Student: What is the starting design, and how does it sit on its target?

Tutor: It is a 68-residue minibinder against a nucleotidyltransferase domain-containing protein from a Planctomycetota bacterium.

Target: MNERSLRAIARKYRLDAVVLFGSRARGDAKPGSDFDVCVSAPRLRGNEAELAGDLIETLGEDVDLCLLERIGPSLLLSVALEGKLLWGRRDRFDRMRLSALRQWQDSRKYVEAVSAYLDRNAG

Starting design: MLSKREARRLKRQVDRFMDAMDEIEERIFDGNGDDLSPDDVDLLMKTFAPYYRRFQKVFKVVLREASQ

Modelled complex:
């Protein structure tokens, strides 16, 4: 990945962060897999397709793009746990990661409900 | 078509995830403070990620089985 190209894209769209996640971040991607990319883009106004196109040109493969500001807590935690920061401030990324983890602790009731469902089916 | 054996196997994965959540509560949200270095944050996330990934798979199975 060319860092100059990422910096230019980040300036063009006023991105705060670019985060790779999914199979390519884990290192288990198959050849030709899409890139899962999440960006922090508080100033993006309807330019998502153009941004995705610029990212595809830089990465050389198709891109599944999501916005940190719009994804739900399940996907946000995936990005926090497995994400690799390609561009942006490390301290802000780490703060976001810890915040996502704290926020997910509030979801313990849903994890307990899944456990209870499985208990009923385990006999 | 969730068998009793499958339900027990999935239950163990959910219980391990709950145990991991408890450990994070102790390390991060306990009154001991949050003075993690960037390397400590990376290690925490790497250690926890497989538990969450396994739970997500279980959650998808449970949603399908519980759907009407």
């Amino acid at each position: 990945m060319n860092e100059r190209s990422l910096r230019a894209i980040a300036r063009k769209y006023r991105l705060d962060a670019v985060v790779l996640f999914g199979s390519r971040a884990r290192g288990d991607a198959k050849p030709g897999s899409d890139f899962d990319v999440c960006v922090s883009a508080p100033r993006l106004r309807g330019n998502e397709a153009e941004l995705a196109g610029d990212l595809i040109e830089t990465l050389g493969e198709d891109v599944d793009l999501c916005l940190l500001e719009r994804i739900g807590p399940s996907l946000l935690l995936s990005v926090a746990l497995e994400g690799k920061l390609l561009w942006g401030r490390r301290d802000r990324f780490d703060r976001m990661r810890l915040s996502a983890l704290r926020q997910w602790q509030d979801s313990r009731k849903y994890v307990e409900a899944v456990s209870a469902y499985l208990d009923r089916n385990a006999g | 078509m969730l068998s009793k054996r499958e339900a027990r196997r999935l239950k163990r994965q959910v219980d391990r995830f709950m145990d991991a959540m408890d450990e994070i509560e102790e390390r991060i949200f306990d009154g001991n403070g949050d003075d993690l270095s960037p390397d400590d944050v990376d290690l925490l996330m790497k250690t926890f990620a497989p538990y969450y990934r396994r739970f997500q798979k279980v959650f998808k199975v449970v949603l399908r089985e519980a759907s009407q």

Its two helices lie against a mostly helical surface. They cover a hydrophobic strip of the target that includes Leu81, Leu101, Trp104, Val111, Val114 and Leu118, bordered by charged residues such as Arg90, Arg97 and Arg108. All structures and effects on binding here are computed, so treat them as plausible estimates rather than measurements.

Student: What does Asp42Ser/Arg53Glu/Val58Arg do to the binder?

Tutor: Predicted affinity decreases sharply, and no reliable binding pose emerges. Serine cannot keep Asp42's salt bridges to the target's Arg90 and Arg97. Glu53 would remove a like-charge pairing with target Arg26, while Arg58 puts a charge near the target's hydrophobic Val114 and Leu118. The lost salt bridges are a plausible cause, but these substitutions cannot be separated.

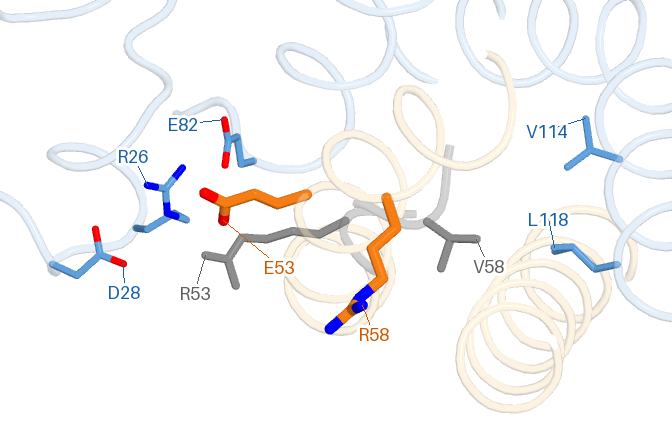
Arg53Glu and Val58Arg near target Arg26, Glu82, Val114 and Leu118, with old side chains gray, new ones orange and target residues blue. The close-ups each come from a single predicted structure, whose polar contacts are dashed; a bond that most other predictions lack is treated as absent in the text.

Student: How about Met21Gln, in the first helix?

Tutor: Predicted binding is essentially unchanged. Met21 rests against the target's Trp104, Gln105 and Arg108. Glutamine gives up the tryptophan contact but adds side-chain hydrogen bonds to Gln105 and Arg108, so polar contacts may make up for lost packing. The starting design remains the current lead.

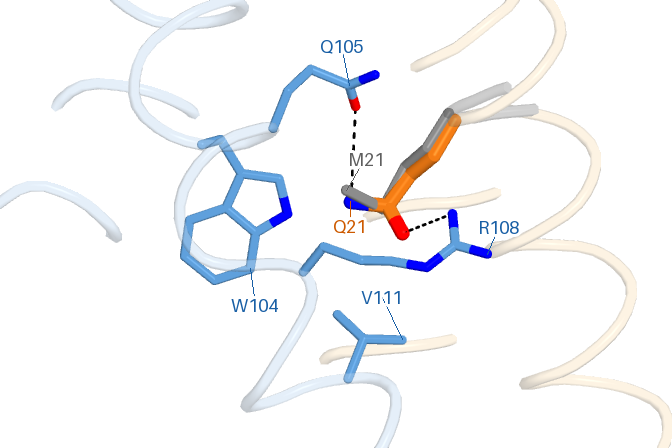
Met21Gln beside target Trp104, Gln105 and Arg108.

Student: And Met45Phe, in the second?

Tutor: It scores below the current lead. Methionine fits among the target's Leu81, Arg97, Leu98 and Leu101. Phenylalanine reaches Ala80 but leaves Leu98 and Leu101, and some packing by binder Lys11 and Met21 goes too, although Glu25 gains hydrogen bonds. A flexible chain probably suits this pocket better than a rigid ring.

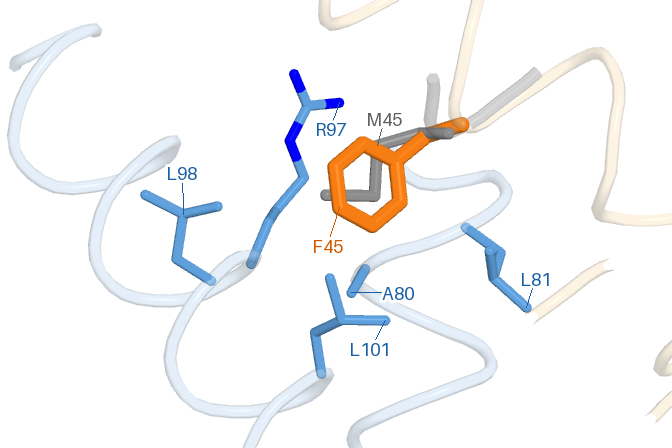
Met45Phe among target Ala80, Leu81, Arg97, Leu98 and Leu101.

Student: What happens with Lys11Arg/Arg53Phe/Val58Ile?

Tutor: This design scores about level with the current lead. Arg11 preserves the salt bridge to target Asp119. Phe53 leaves the like-charged Arg26 to lie against the target's Ser78, Leu81 and Glu82, while Ile58, like valine, only grazes Val114 and Leu118. Relieving repulsion sounds useful, but the combination shows no net benefit and is not kept.

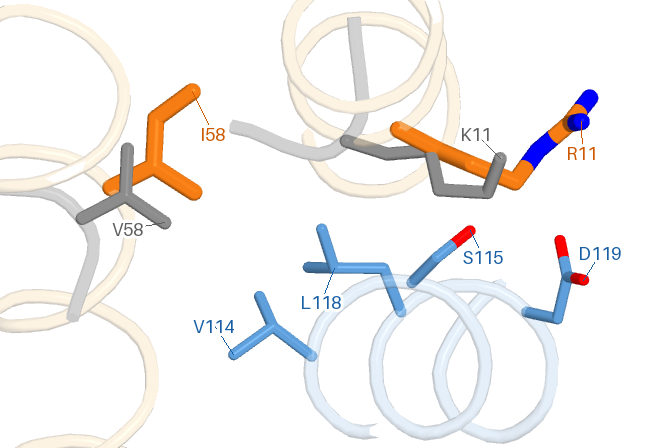
Lys11Arg and Val58Ile near target Val114, Ser115, Leu118 and Asp119.

Student: What about Pro38Ile?

Tutor: Predicted affinity holds roughly steady. A backbone hydrogen bond to target Arg90 gives way to side-chain packing on that residue. Binder Asp42 loses its bridge to Arg90 but also its unfavorable closeness to target Asp94, which may even things out. Proline stays.

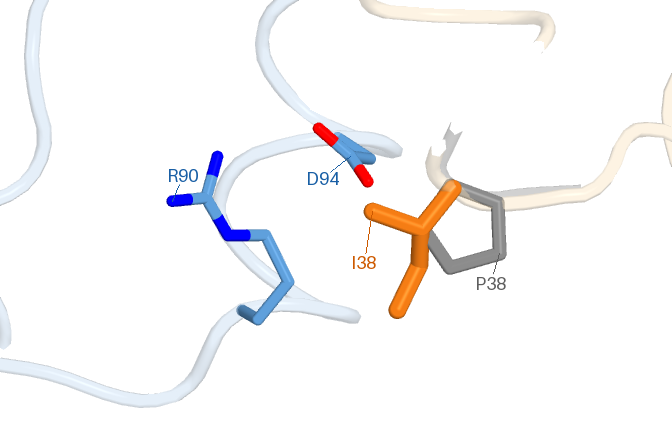
Pro38Ile beside target Arg90 and Asp94.

Student: How does Phe17Gln fare?

Tutor: Predicted affinity increases, and this becomes the current lead. Phenylalanine packs against the target's Trp104 and Val111, whereas glutamine hardly reaches them. Elsewhere, binder Val14 gains contact with Val111 and Val114, and Met18 with Arg108, though Lys11 loses its salt bridge to Asp119. Removing the bulky ring may let the helix settle differently, since glutamine's own contacts do not explain the gain.

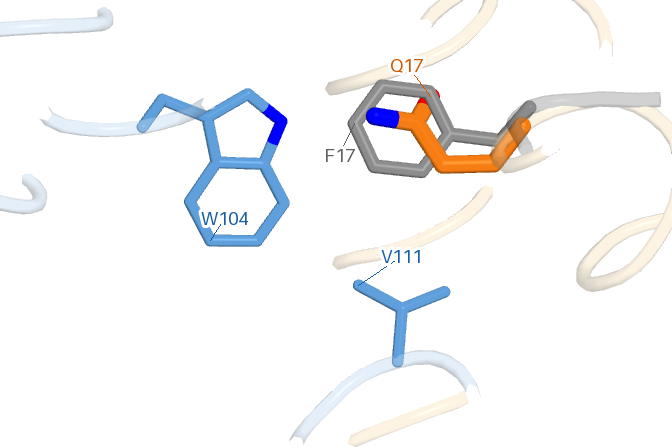
Phe17Gln next to target Trp104 and Val111.

Student: With Gln17 in place, what does Met21Leu/Asp22Arg/Tyr52Asn do?

Tutor: It is predicted to diminish binding greatly. Leu21 keeps only Trp104 among methionine's target partners. Arg22 abandons the salt bridge to target Arg108 and brings a like charge instead. Asn52 still touches Leu81 but loses tyrosine's hydrogen bond to Ser74 and its packing on Leu77 and Trp104. Any of these losses could matter, so none can be singled out.

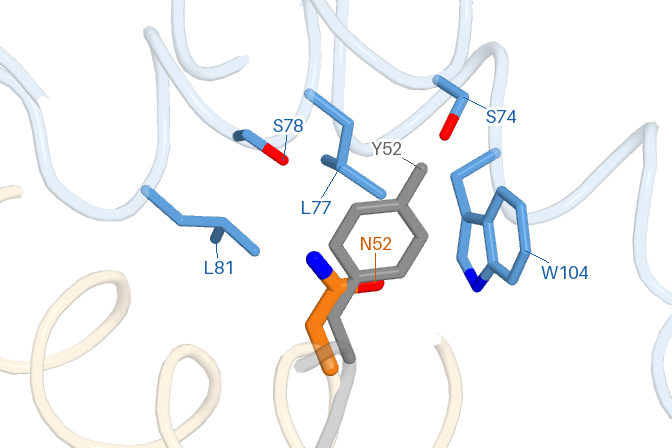
Tyr52Asn among target Ser74, Leu77, Leu81 and Trp104.

Student: And Gln13Ile/Met18Leu/Phe55Tyr?

Tutor: Predicted binding is improved, making this the current lead. Position 13 has no lasting target contact before or after. Leu18 lies against the target's Arg108, Val111 and Glu112 just as methionine does, and Tyr55 keeps phenylalanine's partners, Trp104, Val111 and Val114. Subtler fit or helix stability might contribute, but the contacts do not account for the gain, and no single substitution earns the credit.

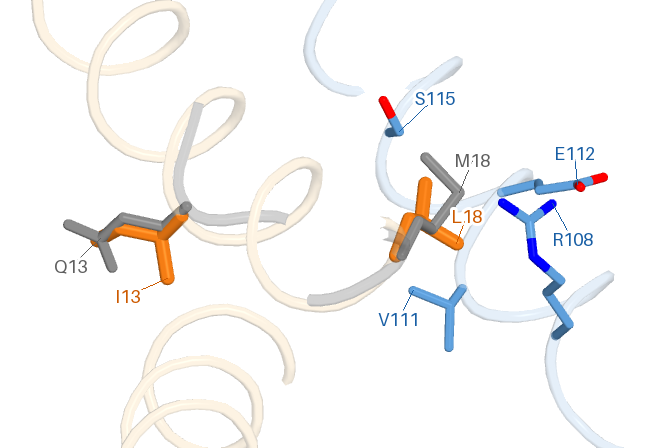
Met18Leu and Gln13Ile, with target Arg108, Val111, Glu112 and Ser115.

Student: What comes of Ala49Leu on that background?

Tutor: It scores much the same as the current lead. Alanine already touches target Leu81, and leucine extends the contact to Glu82. There seems to be room for a larger side chain but little reward for it, so alanine stays.

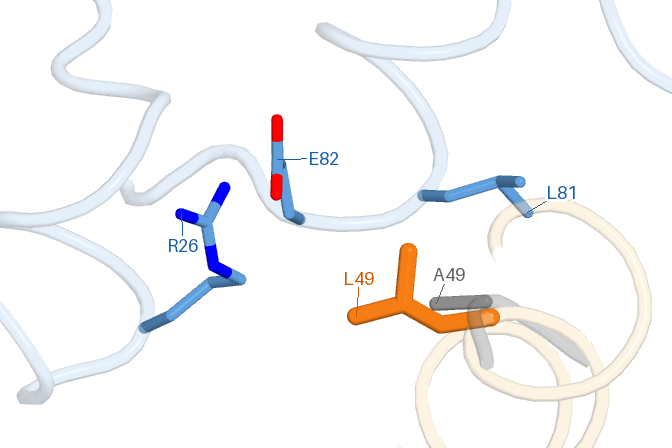
Ala49Leu near target Arg26, Leu81 and Glu82.

Student: How does Arg12Lys/Glu25Asn/Glu65Asp compare?

Tutor: Predicted binding is about unchanged. Position 12 stays clear of the target, Asn25 preserves the hydrogen bond to target Gln105, and Asp65 adds one to target Tyr117. Meanwhile, binder Met21 loses its backbone hydrogen bond to Gln105, and Ile24 its packing there. The gains and losses may cancel, and the current lead stands.

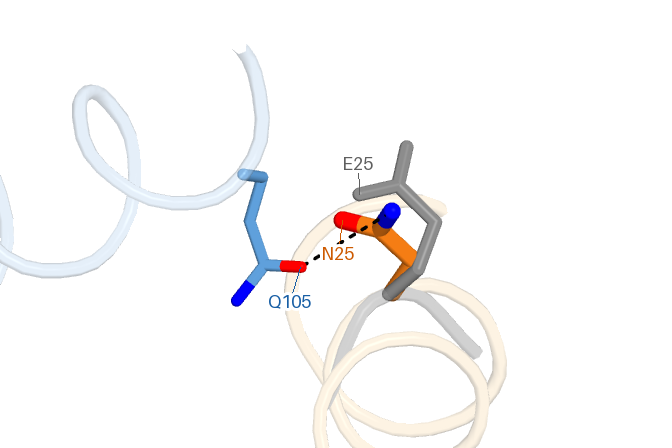
Glu25Asn beside target Gln105.

Student: What is the result of Arg27Ser/Phe48Asp/Ala66Ile?

Tutor: Predicted affinity decreases steeply, with no trustworthy pose from which to read new contacts. In the current lead, Arg27 makes no stable target contact, Ala66 touches the target's Tyr117, and Phe48 nestles against its Leu81, Leu101 and Trp104. Burying a charged aspartate in that hydrophobic patch should be costly, making Phe48Asp the likeliest cause, though it is not tested alone.

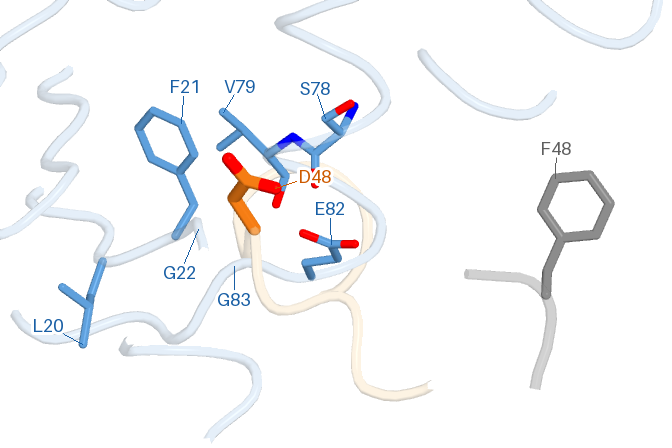
Phe48Asp, with the variant overlaid on the earlier design's pose, and target residues including Phe21, Ser78, Val79 and Glu82.

Student: And Gln17Met/Phe48Tyr/Ala66Ile?

Tutor: This one scores on a par with the current lead and is not kept. Met17, like glutamine, only brushes the target's Trp104 and Val111, and Ile66 stays on Tyr117. Tyr48 makes lighter contact with Leu81 and Leu101 than phenylalanine and leaves Trp104. An uncharged aromatic ring appears tolerable there, at least in this combination.

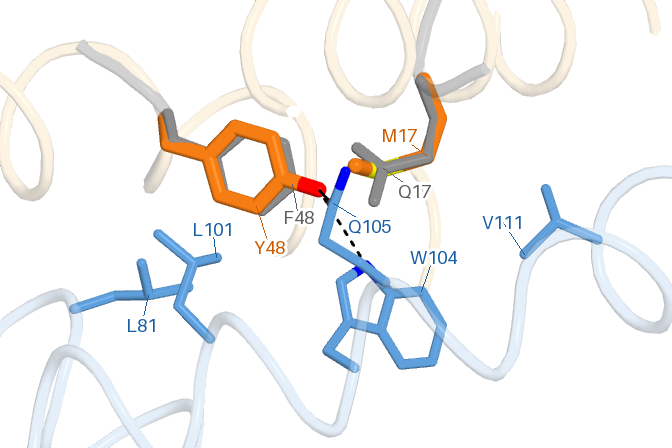
Phe48Tyr and Gln17Met near target Leu81, Leu101, Trp104 and Val111.

Student: What does Ala66Ile do alone?

Tutor: Predicted affinity is effectively the same. Either side chain rests on target Tyr117, while binder Ala49 slips off Leu81. Extra bulk near the helix end seems to add nothing, so Ala66 remains. This also suggests that isoleucine is not behind the large drop with Arg27Ser/Phe48Asp/Ala66Ile.

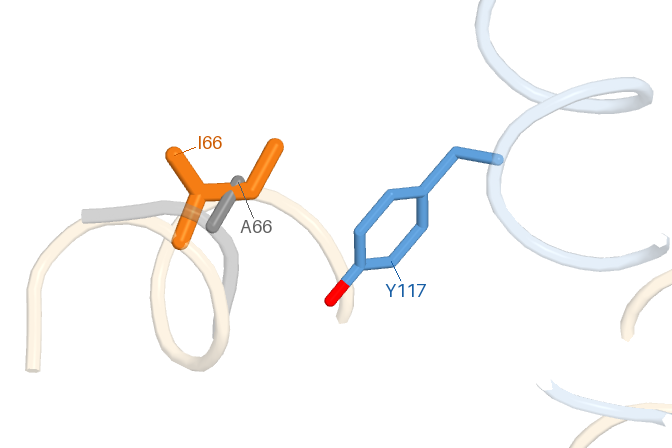
Ala66Ile against target Tyr117.

Student: What about Asp42Phe?

Tutor: It scores far below the current lead. Aspartate pairs with the target's Arg90 and Arg97, whereas phenylalanine has no charge to offer and scarcely touches Arg97. Nearby, binder Pro38 loses its hydrogen bond to Arg90, Val41 its packing on Asp94, and Leu44 its packing on Leu101, despite some new contacts elsewhere. This single substitution suggests that the acid anchors the region, and it fits the drop in the design containing Asp42Ser.

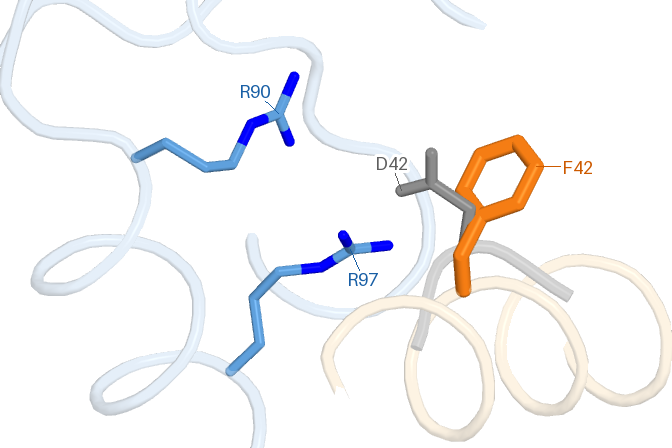
Asp42Phe facing target Arg90 and Arg97.

Student: How does Glu65Asp do by itself?

Tutor: Predicted binding is unchanged, or nearly so. Glutamate only skims target Tyr117, while the shorter aspartate hydrogen-bonds to it, as does the backbone of binder Ala66. Such bonds at the edge of an interface compete with water, which may be why they bring no clear advantage. Glu65 stays.

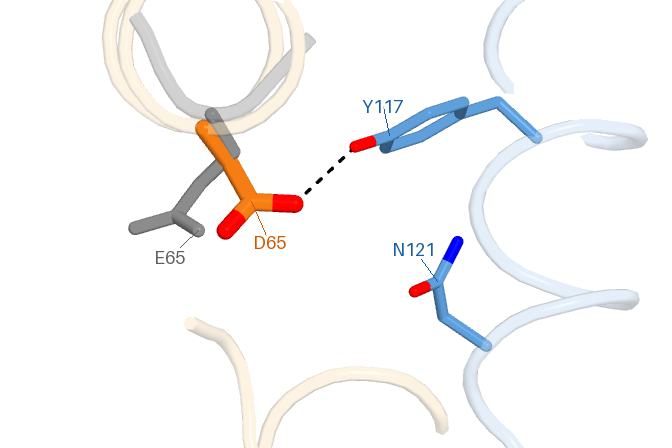
Glu65Asp near target Tyr117 and Asn121.

Student: And Glu25Asn/Asp30Asn/Ala66Ile?

Tutor: It scores roughly even with the current lead. Asn25 makes only faint contact with target Gln105 here, and binder Met21 and Ile24 also lose interactions with that residue, while Val14 regains target Val111. Position 30 remains away from the target, and Ile66 stays on Tyr117. The network around Gln105 seems able to loosen at little cost.

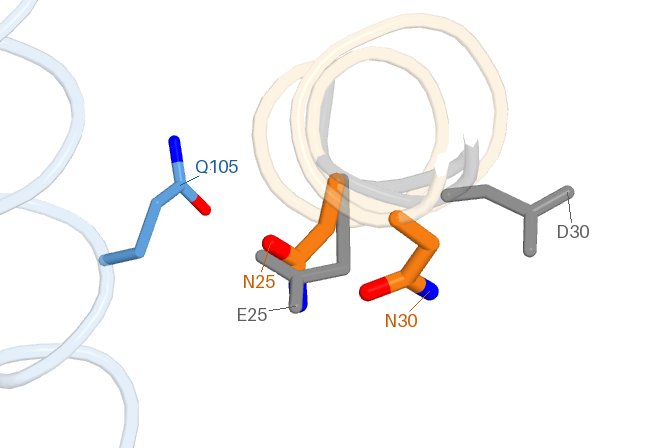
Glu25Asn and Asp30Asn, with target Gln105.

Student: Which design comes out best overall?

Tutor: The one carrying Gln13Ile/Phe17Gln/Met18Leu/Phe55Tyr. It scores above the starting design, and its interface is predicted with confidence.

Final design: MLSKREARRLKRIVDRQLDAMDEIEERIFDGNGDDLSPDDVDLLMKTFAPYYRRYQKVFKVVLREASQ

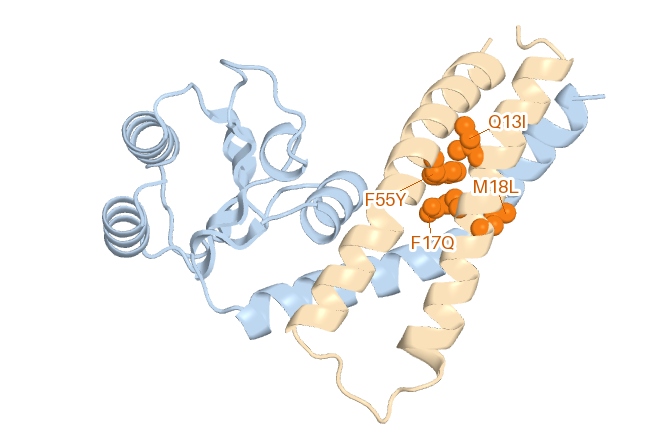
The whole final complex, with the target pale blue, the binder pale orange and side chains that differ from the start as orange spheres.

Student: So what does this target want from a binder?

Tutor: The predictions favor an acid at binder position 42, facing the target's Arg90 and Arg97, and a flexible hydrophobic chain such as Met45 among its Leu81, Leu98 and Leu101. They also support an aromatic ring at position 48, and keeping Tyr52 on the target's Leu77, Leu81 and Trp104 and Asp22 opposite its Arg108, though that evidence comes from combined substitutions.

Around target Trp104 and Val111, they prefer glutamine to phenylalanine at position 17, with methionine apparently acceptable too. Leu18 and Tyr55 cover the neighboring surface, but their predicted benefit is established only as a group with Ile13. Position 21 accepts methionine or glutamine.

The predictions argue against removing the charge at 42, putting phenylalanine at 45 and, less certainly, placing a charge at 48 or pairing an arginine at 22 with a small polar residue at 52. Extra bulk at 49 or 66, or an added hydrogen bond from 65, brings little predicted gain.